The surface we are looking at is a patch of β-strands, bordered by loops, on bacterial 5-hydroxyisourate hydrolase. Leucines, prolines and histidines lie along the strands, with polar and charged groups around them, and a helical minibinder of 82 residues covers the patch. Every structure and binding effect I describe comes from computation rather than measurement.

Here is the target: MNKLSCHVLDTSNGHPAANIVVKLFRLGSFECLAEETTNADGRAVFEGITLDKHNFTLRFLVQPYCEEQFGSSFFPMIDVHFTVADERNYHIPLLLSPYSYSSYRGS

And here is the starting binder: GAKEYSERLMELLRRFREYEREVGGLTASQRRELDELKRLIVDFWNVAFDGGSDEEFERLKRKYRDFERRFRRLEEEFRRAQ

In silico complex, binder last:
């Protein structure tokens, strides 16, 4: 059973970003498969879900965080698409700034 | 543990951003170091929460030590640019 987790780092201040709602979808689907909220460490773990071999989307609902911390929100949401090709665990980071973001696979 | 290393690196990120604001930008070399810092933070987070081999953790610790040495030189560069 695959484990899916994510975390959000606010790269403007060097702190984890808590209380961001993150939703999981199959790519191209409107059906929300799971929803979690980042904790004080900026981390959310999606438990009790089955990730089959498909393409998925994590949707980070960053707007409330950005409005509170940056004074406005340039991004209404941030979607990170990823491919599940095996039964390994998946971890999707989001490095968030007021006008940019990045994600990557850790080494 | 690995979480402690990521926390230390996040403090360096905060200092890096403060320097950037004071000087008004980064050189290409400094931008590359900022990108490496971000990667190291995530790599240590992955080890802290998902685990990693002892070999991977030791490699990351060497990268941390190398980056920390370079960061002290970066601080000198920023101070001279002011």
């Amino acid at each position: 059973m695959n484990k899916l987790s994510c975390h959000v780092l606010d790269t403007s201040n060097g702190h984890p970003a808590a209380n961001i709602v993150v939703k999981l979808f199959r790519l191209g689907s409107f059906e929300c498969l799971a929803e979690e909220t980042t904790n004080a460490d900026g981390r959310a773990v999606f438990e009790g879900i089955t990730l089959d071999k498909h393409n998925f989307t994590l949707r980070f609902l960053v707007q409330p965080y950005c409005e509170e911390q940056f004074g406005s929100s340039f991004f209404p949401m941030i979607d990170v698409h990823f491919t599940v090709a095996d039964e390994r665990n998946y971890h999707i980071p989001l490095l968030l700034s007021p006008y940019s973001y990045s994600s990557y696979r850790g080494s | 543990g690995a979480k402690e290393y990521s926390e230390r690196l996040m403090e360096l990120l905060r200092r890096f951003r403060e320097y950037e604001r004071e000087v008004g930008g980064l050189t290409a070399s400094q931008r590359r170091e900022l990108d490496e810092l971000k990667r190291l933070i995530v790599d240590f987070w992955n080890v802290a929460f998902d685990g990693g081999s002892d070999e991977e953790f030791e490699r990351l610790k060497r990268k941390y030590r190398d980056f920390e040495r370079r960061f002290r030189r970066l601080e000198e560069e920023f101070r001279r640019a002011q």

From the binder's first helix, Lys3 forms a salt bridge with target Asp41, Met10 rests on target Leu9 and Pro16, and Leu13 and Arg17 meet the target's Thr11 loop. The second helix lays Lys38, Ile41, Val42, Trp45, Asn46 and Phe49 against the strands. Each design adds substitutions to the running best and is compared with it.

We begin with K3R and K38I, after which the binder shows about the same predicted affinity as the start. Binder Arg3 keeps the salt bridge to target Asp41, but sits near the like charge of target Arg43. Ile38 touches target Thr11 and Leu95 as the lysine did, without the backbone hydrogen bond to target Tyr104. Elsewhere, some packing is gained while binder Asp43 lets go of target Ser107. Gains and losses may cancel, and we keep the starting design.

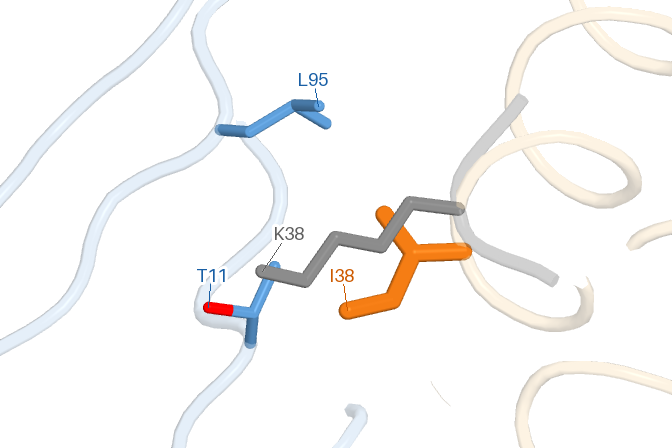
K38I beside target Thr11 and Leu95, with the old side chain in gray, the new one in orange and target residues in blue. Throughout, dashed lines are the polar contacts of just the one model drawn; the text counts only contacts that most of the models share.

For W45M with N46Y, the affinity prediction is a decline from the running best. Binder Trp45 had rested against target His7, and Asn46 had hydrogen-bonded to target His91. This design cannot be placed reliably on the target, so I have no new contacts to describe and cannot divide the blame. We drop the pair.

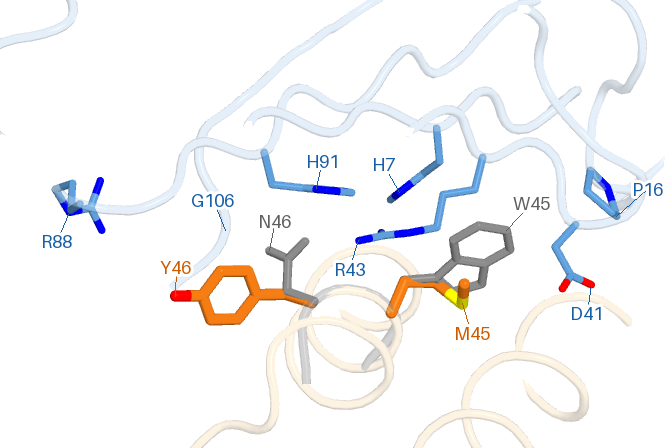
W45M and N46Y laid onto the earlier pose, with target His7, Pro16, Asp41, Arg43, Arg88, His91 and Gly106.

When you put K38I and N46Y into the binder, predicted affinity rises sharply. Ile38 again lies against target Thr11 and Leu95, while Tyr46 trades the asparagine's hydrogen bond for packing against target Gly106 and Ser107. Binder Arg39 and Asp43 lose hydrogen bonds to the target's tail, so added packing may outweigh polar contacts here. Neither substitution has appeared alone, so the credit goes to the pair, and this becomes the running best.

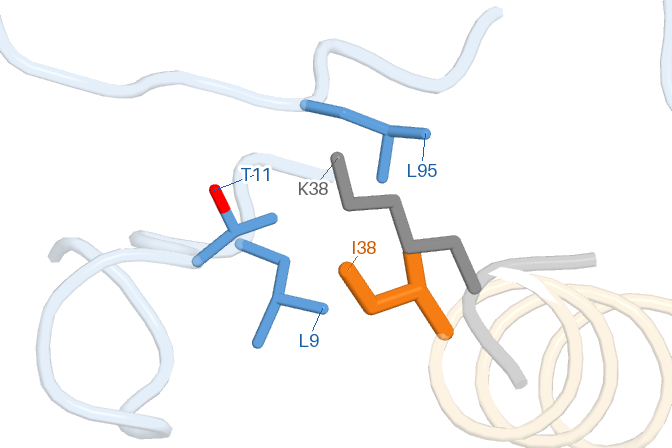
K38I among target Leu9, Thr11 and Leu95.

After R14K and E56W, the binder shows a large loss in computed affinity. In the running best, Arg14 lies along target Gly14 and His15 and hydrogen-bonds to the glycine's backbone; lysine keeps only the histidine contact. On the third helix, Trp56 settles against target Ser107, which the glutamate only grazed, and binder Tyr46 loses its own contact with that serine. Either disturbance could be costly, and neither substitution stays.

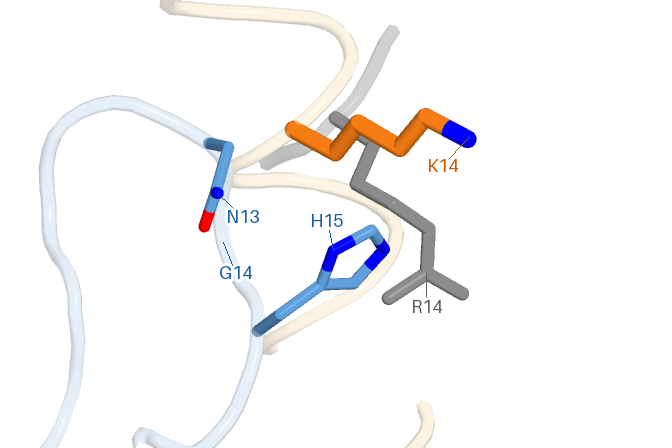
R14K beside target Asn13, Gly14 and His15.

For E18R with E22R, the modelled affinity reads as a decline. Neither of these first-helix positions holds a lasting contact with the target, before or after, so the contacts do not explain it. Reversing both charges might upset the helix or the overall electrostatics, but that is conjecture. The glutamates stay.

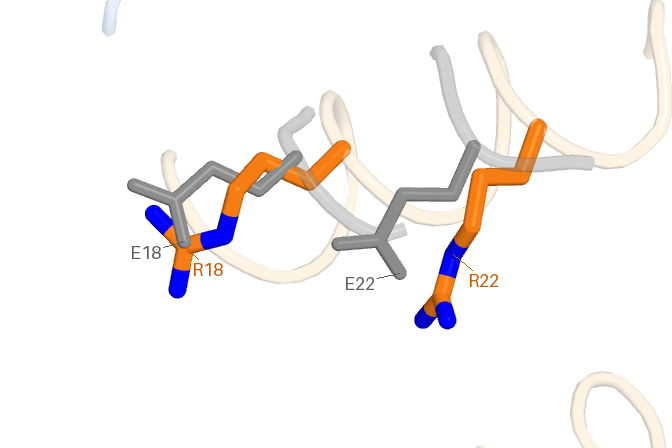
E18R and E22R, with no target residue near enough to draw.

When you put in R17M and D50S, predicted affinity falls steeply. Binder Arg17 had hydrogen-bonded to the backbone of target Thr11, which a methionine side chain cannot do, and Asp50 had leaned on target His91. No trustworthy bound arrangement emerges, and either loss could be responsible. We set both aside.

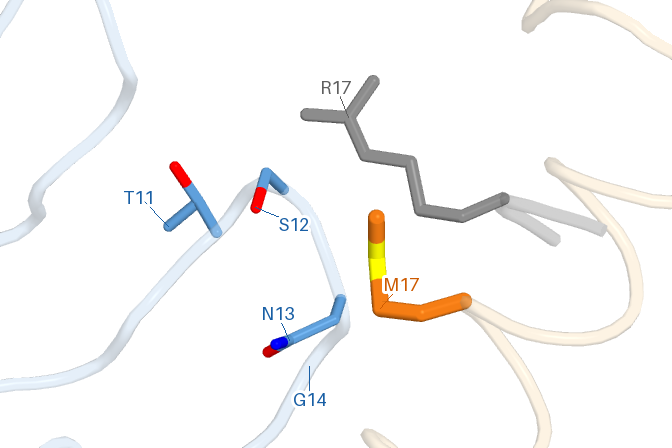
R17M beside target Thr11, Ser12, Asn13 and Gly14.

After L13Y alone, the binder shows a large loss in expected affinity. Binder Leu13 sits against target Gly14, and with tyrosine the binder's placement becomes uncertain. Packing against glycine means approaching the backbone itself, so I infer that there is too little room for an aromatic ring. We keep the leucine.

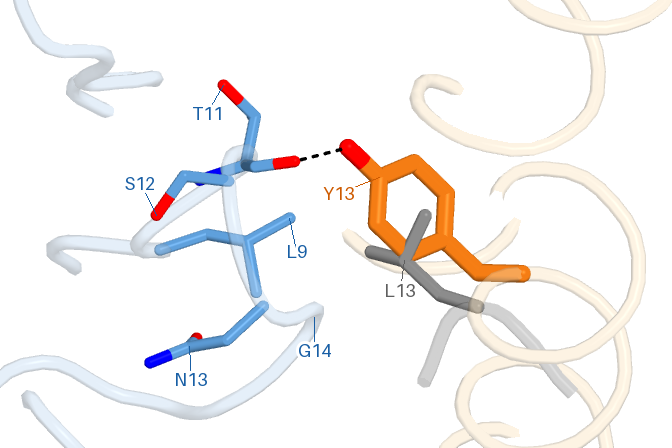
L13Y with target Leu9, Thr11, Ser12, Asn13 and Gly14.

For V42M with D50E, the affinity prediction is an improvement over the running best. Binder Val42 touched target Pro93 and Tyr104; the longer, flexible methionine keeps the proline and reaches target Leu9 and Leu95. Glu50, one carbon longer than aspartate, still touches target His91 and adds salt bridges to the target's Lys3 and Arg43, plus a hydrogen bond to its Ser5. Binder Tyr46 also picks up target His91. Extra reach plausibly helps at either position, and both substitutions go forward.

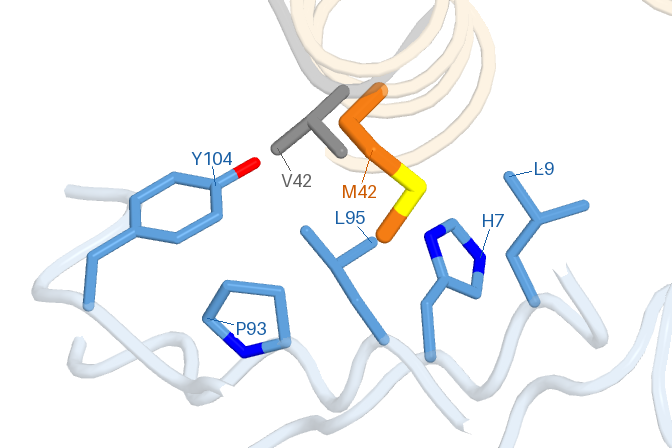
V42M among target His7, Leu9, Pro93, Leu95 and Tyr104.

Put M42W and Y46T into that binder, and computed affinity falls a long way. Trp42 keeps target Pro93 but leaves the leucines for target His91 and Tyr104. Thr46 holds none of the tyrosine's contacts, and binder Phe49 and Glu50 lose polar links to target Arg43 and Lys3, respectively. The rigid indole may fit poorly, the threonine may be too short, or both. We discard this design.

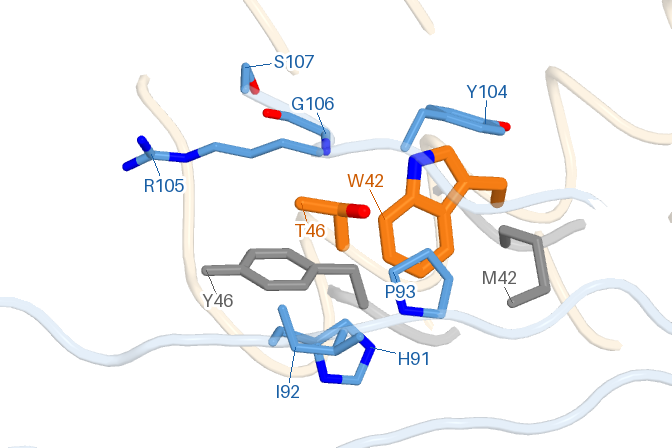
M42W and Y46T with target His91, Ile92, Pro93, Tyr104, Arg105, Gly106 and Ser107.

After I41L and E50R, the binder shows a large loss in predicted affinity and has no dependable docked position. Binder Ile41 had rested on target Leu9, and Glu50 had faced the positive charges of target Lys3 and Arg43. An arginine there would probably be repelled, though the changed branching at binder position 41 could also matter. Neither is kept.

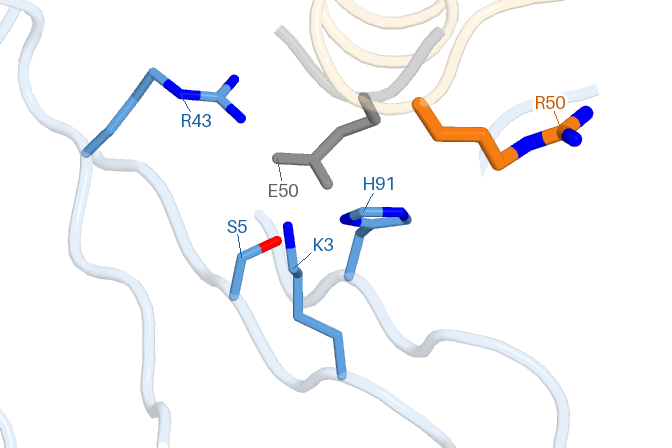
E50R beside target Lys3, Ser5, Arg43 and His91.

For R21H, the computed verdict on affinity is a decline. Arg21, on the binder's first helix, only brushes target Ser12, and histidine makes no lasting contact. Farther off, binder Glu50 loses its salt bridge to target Lys3. These changes offer only a thin explanation, and Arg21 stays.

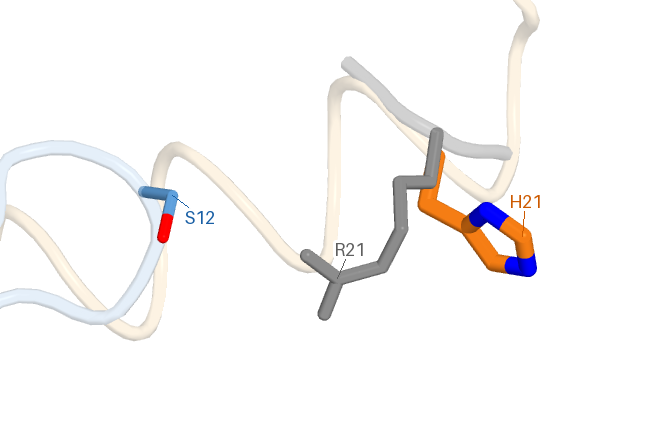
R21H near target Ser12.

When you put Y46S into the binder, modelled affinity falls. The tyrosine spanned target His91, Gly106 and Ser107, whereas serine scarcely reaches the last of these. Binder Met42 gains contact with target Tyr104, apparently without making up the difference. Because this substitution comes alone, it is our cleanest evidence that the tyrosine contributes, probably through the surface its ring covers. We retain it.

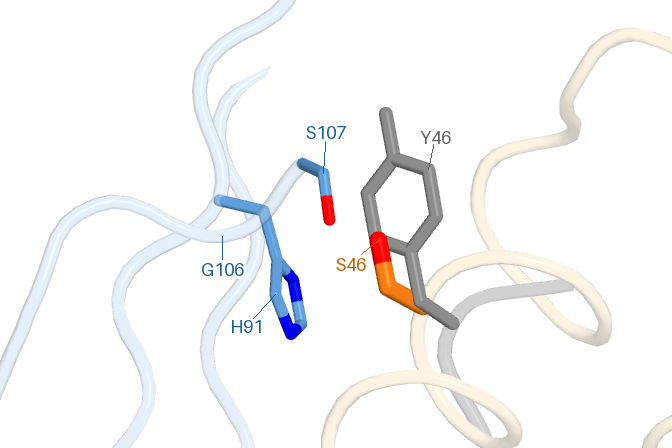
Y46S with target His91, Gly106 and Ser107.

After R21E and I38M, the binder shows a loss in predicted affinity. Glu21 gives up the faint touch on target Ser12, while Met38 meets target Thr11 and Leu95 just as isoleucine did. Binder Leu13 and Arg17 even gain contacts with target Thr11, so the interface gives no clear reason. Removing Arg21 is a suspect, given R21H, but the methionine is not cleared. We leave both behind.

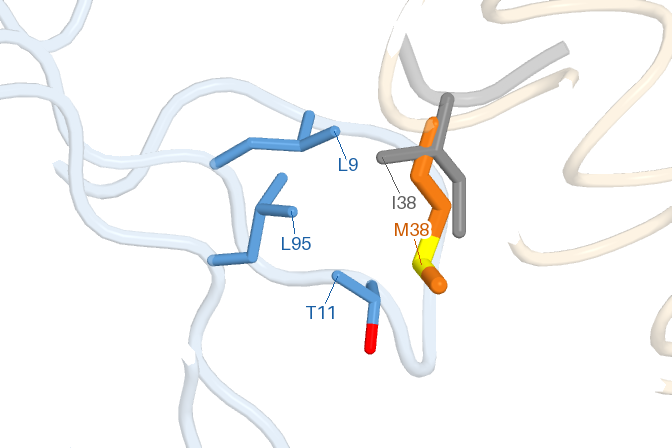
I38M among target Leu9, Thr11 and Leu95.

For K3R with L13F, the affinity prediction is a steep decline, and the binder cannot be positioned with confidence. Binder Lys3 had paired with target Asp41, and Leu13 had met target Gly14. Arginine preserved that salt bridge in an earlier design, while tyrosine alone at position 13 was very damaging, so I suspect the aromatic ring. The running best stands.

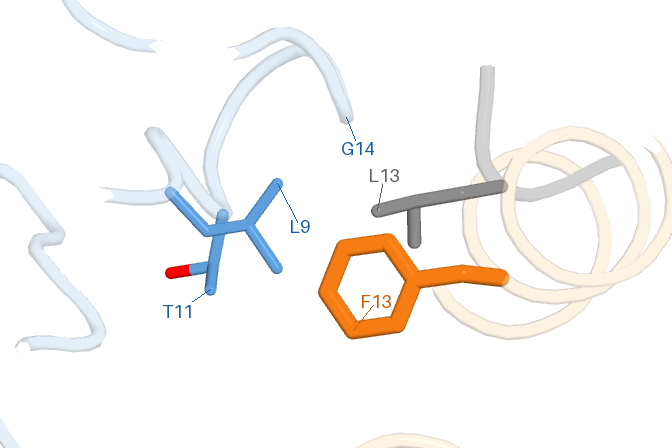
L13F beside target Leu9, Thr11 and Gly14.

When you put in R14S and W45D, expected affinity drops sharply. Binder Ser14 loses the arginine's hold on target Gly14 and His15. Trp45 had covered target His7, Val8, Leu9 and Pro16; in a shifted pose, Asp45 instead hydrogen-bonds to target His7, pairs with its Arg43 and touches its His91. Other contacts appear, but binder Lys3 loses its salt bridge and Arg17 its backbone hydrogen bond. The new interactions seem a poor exchange for what both original side chains supplied, and we drop the pair.

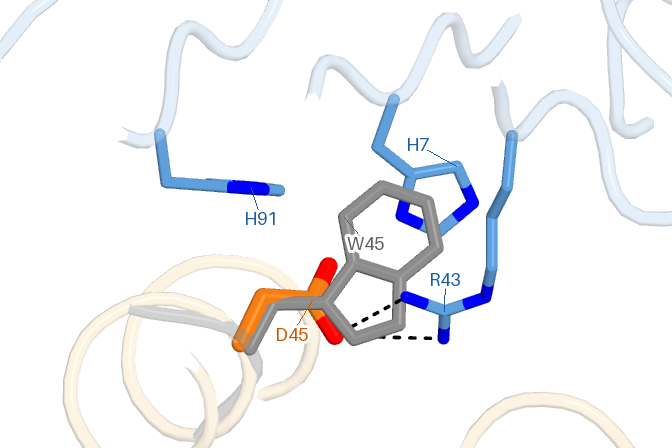
W45D with target His7, Arg43 and His91, the old binder laid onto the new pose.

After I38A, the binder shows a gain in predicted affinity over the running best. Alanine keeps the contact with target Leu95 and gives up target Thr11, so added contact cannot be the reason. Alanine favors a helix more than β-branched isoleucine does, and its small size may let the neighbors settle more comfortably. Those are inferences, but the substitution is isolated, and we carry it forward.

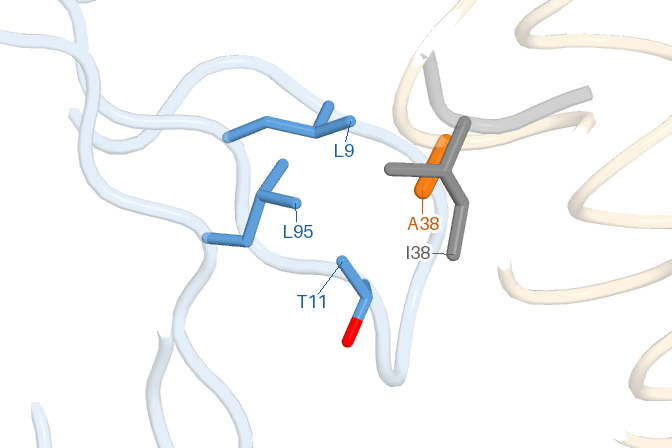
I38A among target Leu9, Thr11 and Leu95.

That gives us the best design overall, carrying K38A, V42M, N46Y and D50E relative to the start, with a confidently modelled interface and far better predicted binding.

Here is its sequence: GAKEYSERLMELLRRFREYEREVGGLTASQRRELDELARLIMDFWYVAFEGGSDEEFERLKRKYRDFERRFRRLEEEFRRAQ

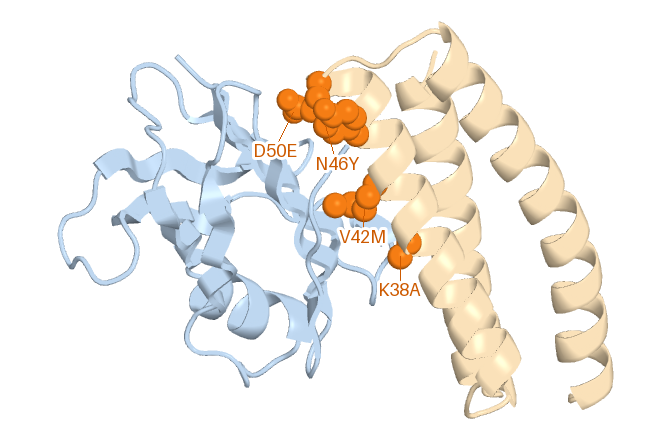
The final complex, with the target in pale blue, the binder in pale orange and side chains changed from the start as orange spheres.

So what does this target want? The predictions favor a hydrophobic center, with binder Met10, Ile41, a flexible Met42 and a broad Trp45 covering the strands around target Leu9, Pro16, Pro93 and Leu95. Beside it, they favor a small alanine at binder position 38 and a tyrosine at 46, reaching target His91 and the tail. At the rim, the favored design matches charges, binder Lys3 to target Asp41 and binder Glu50 to target Arg43, with binder Phe49 packed alongside. Binder Arg14 and Arg17 hydrogen-bond to the target's backbone.

The predictions argue against an aromatic ring in place of binder Leu13, a short polar residue at 46, and replacing Arg21, though that last effect is poorly explained. With less certainty, because those substitutions came in pairs, they also discourage giving up Trp45, Arg14 or Arg17, putting tryptophan at 42 or positive charge at 50, and reversing the charges at 18 and 22.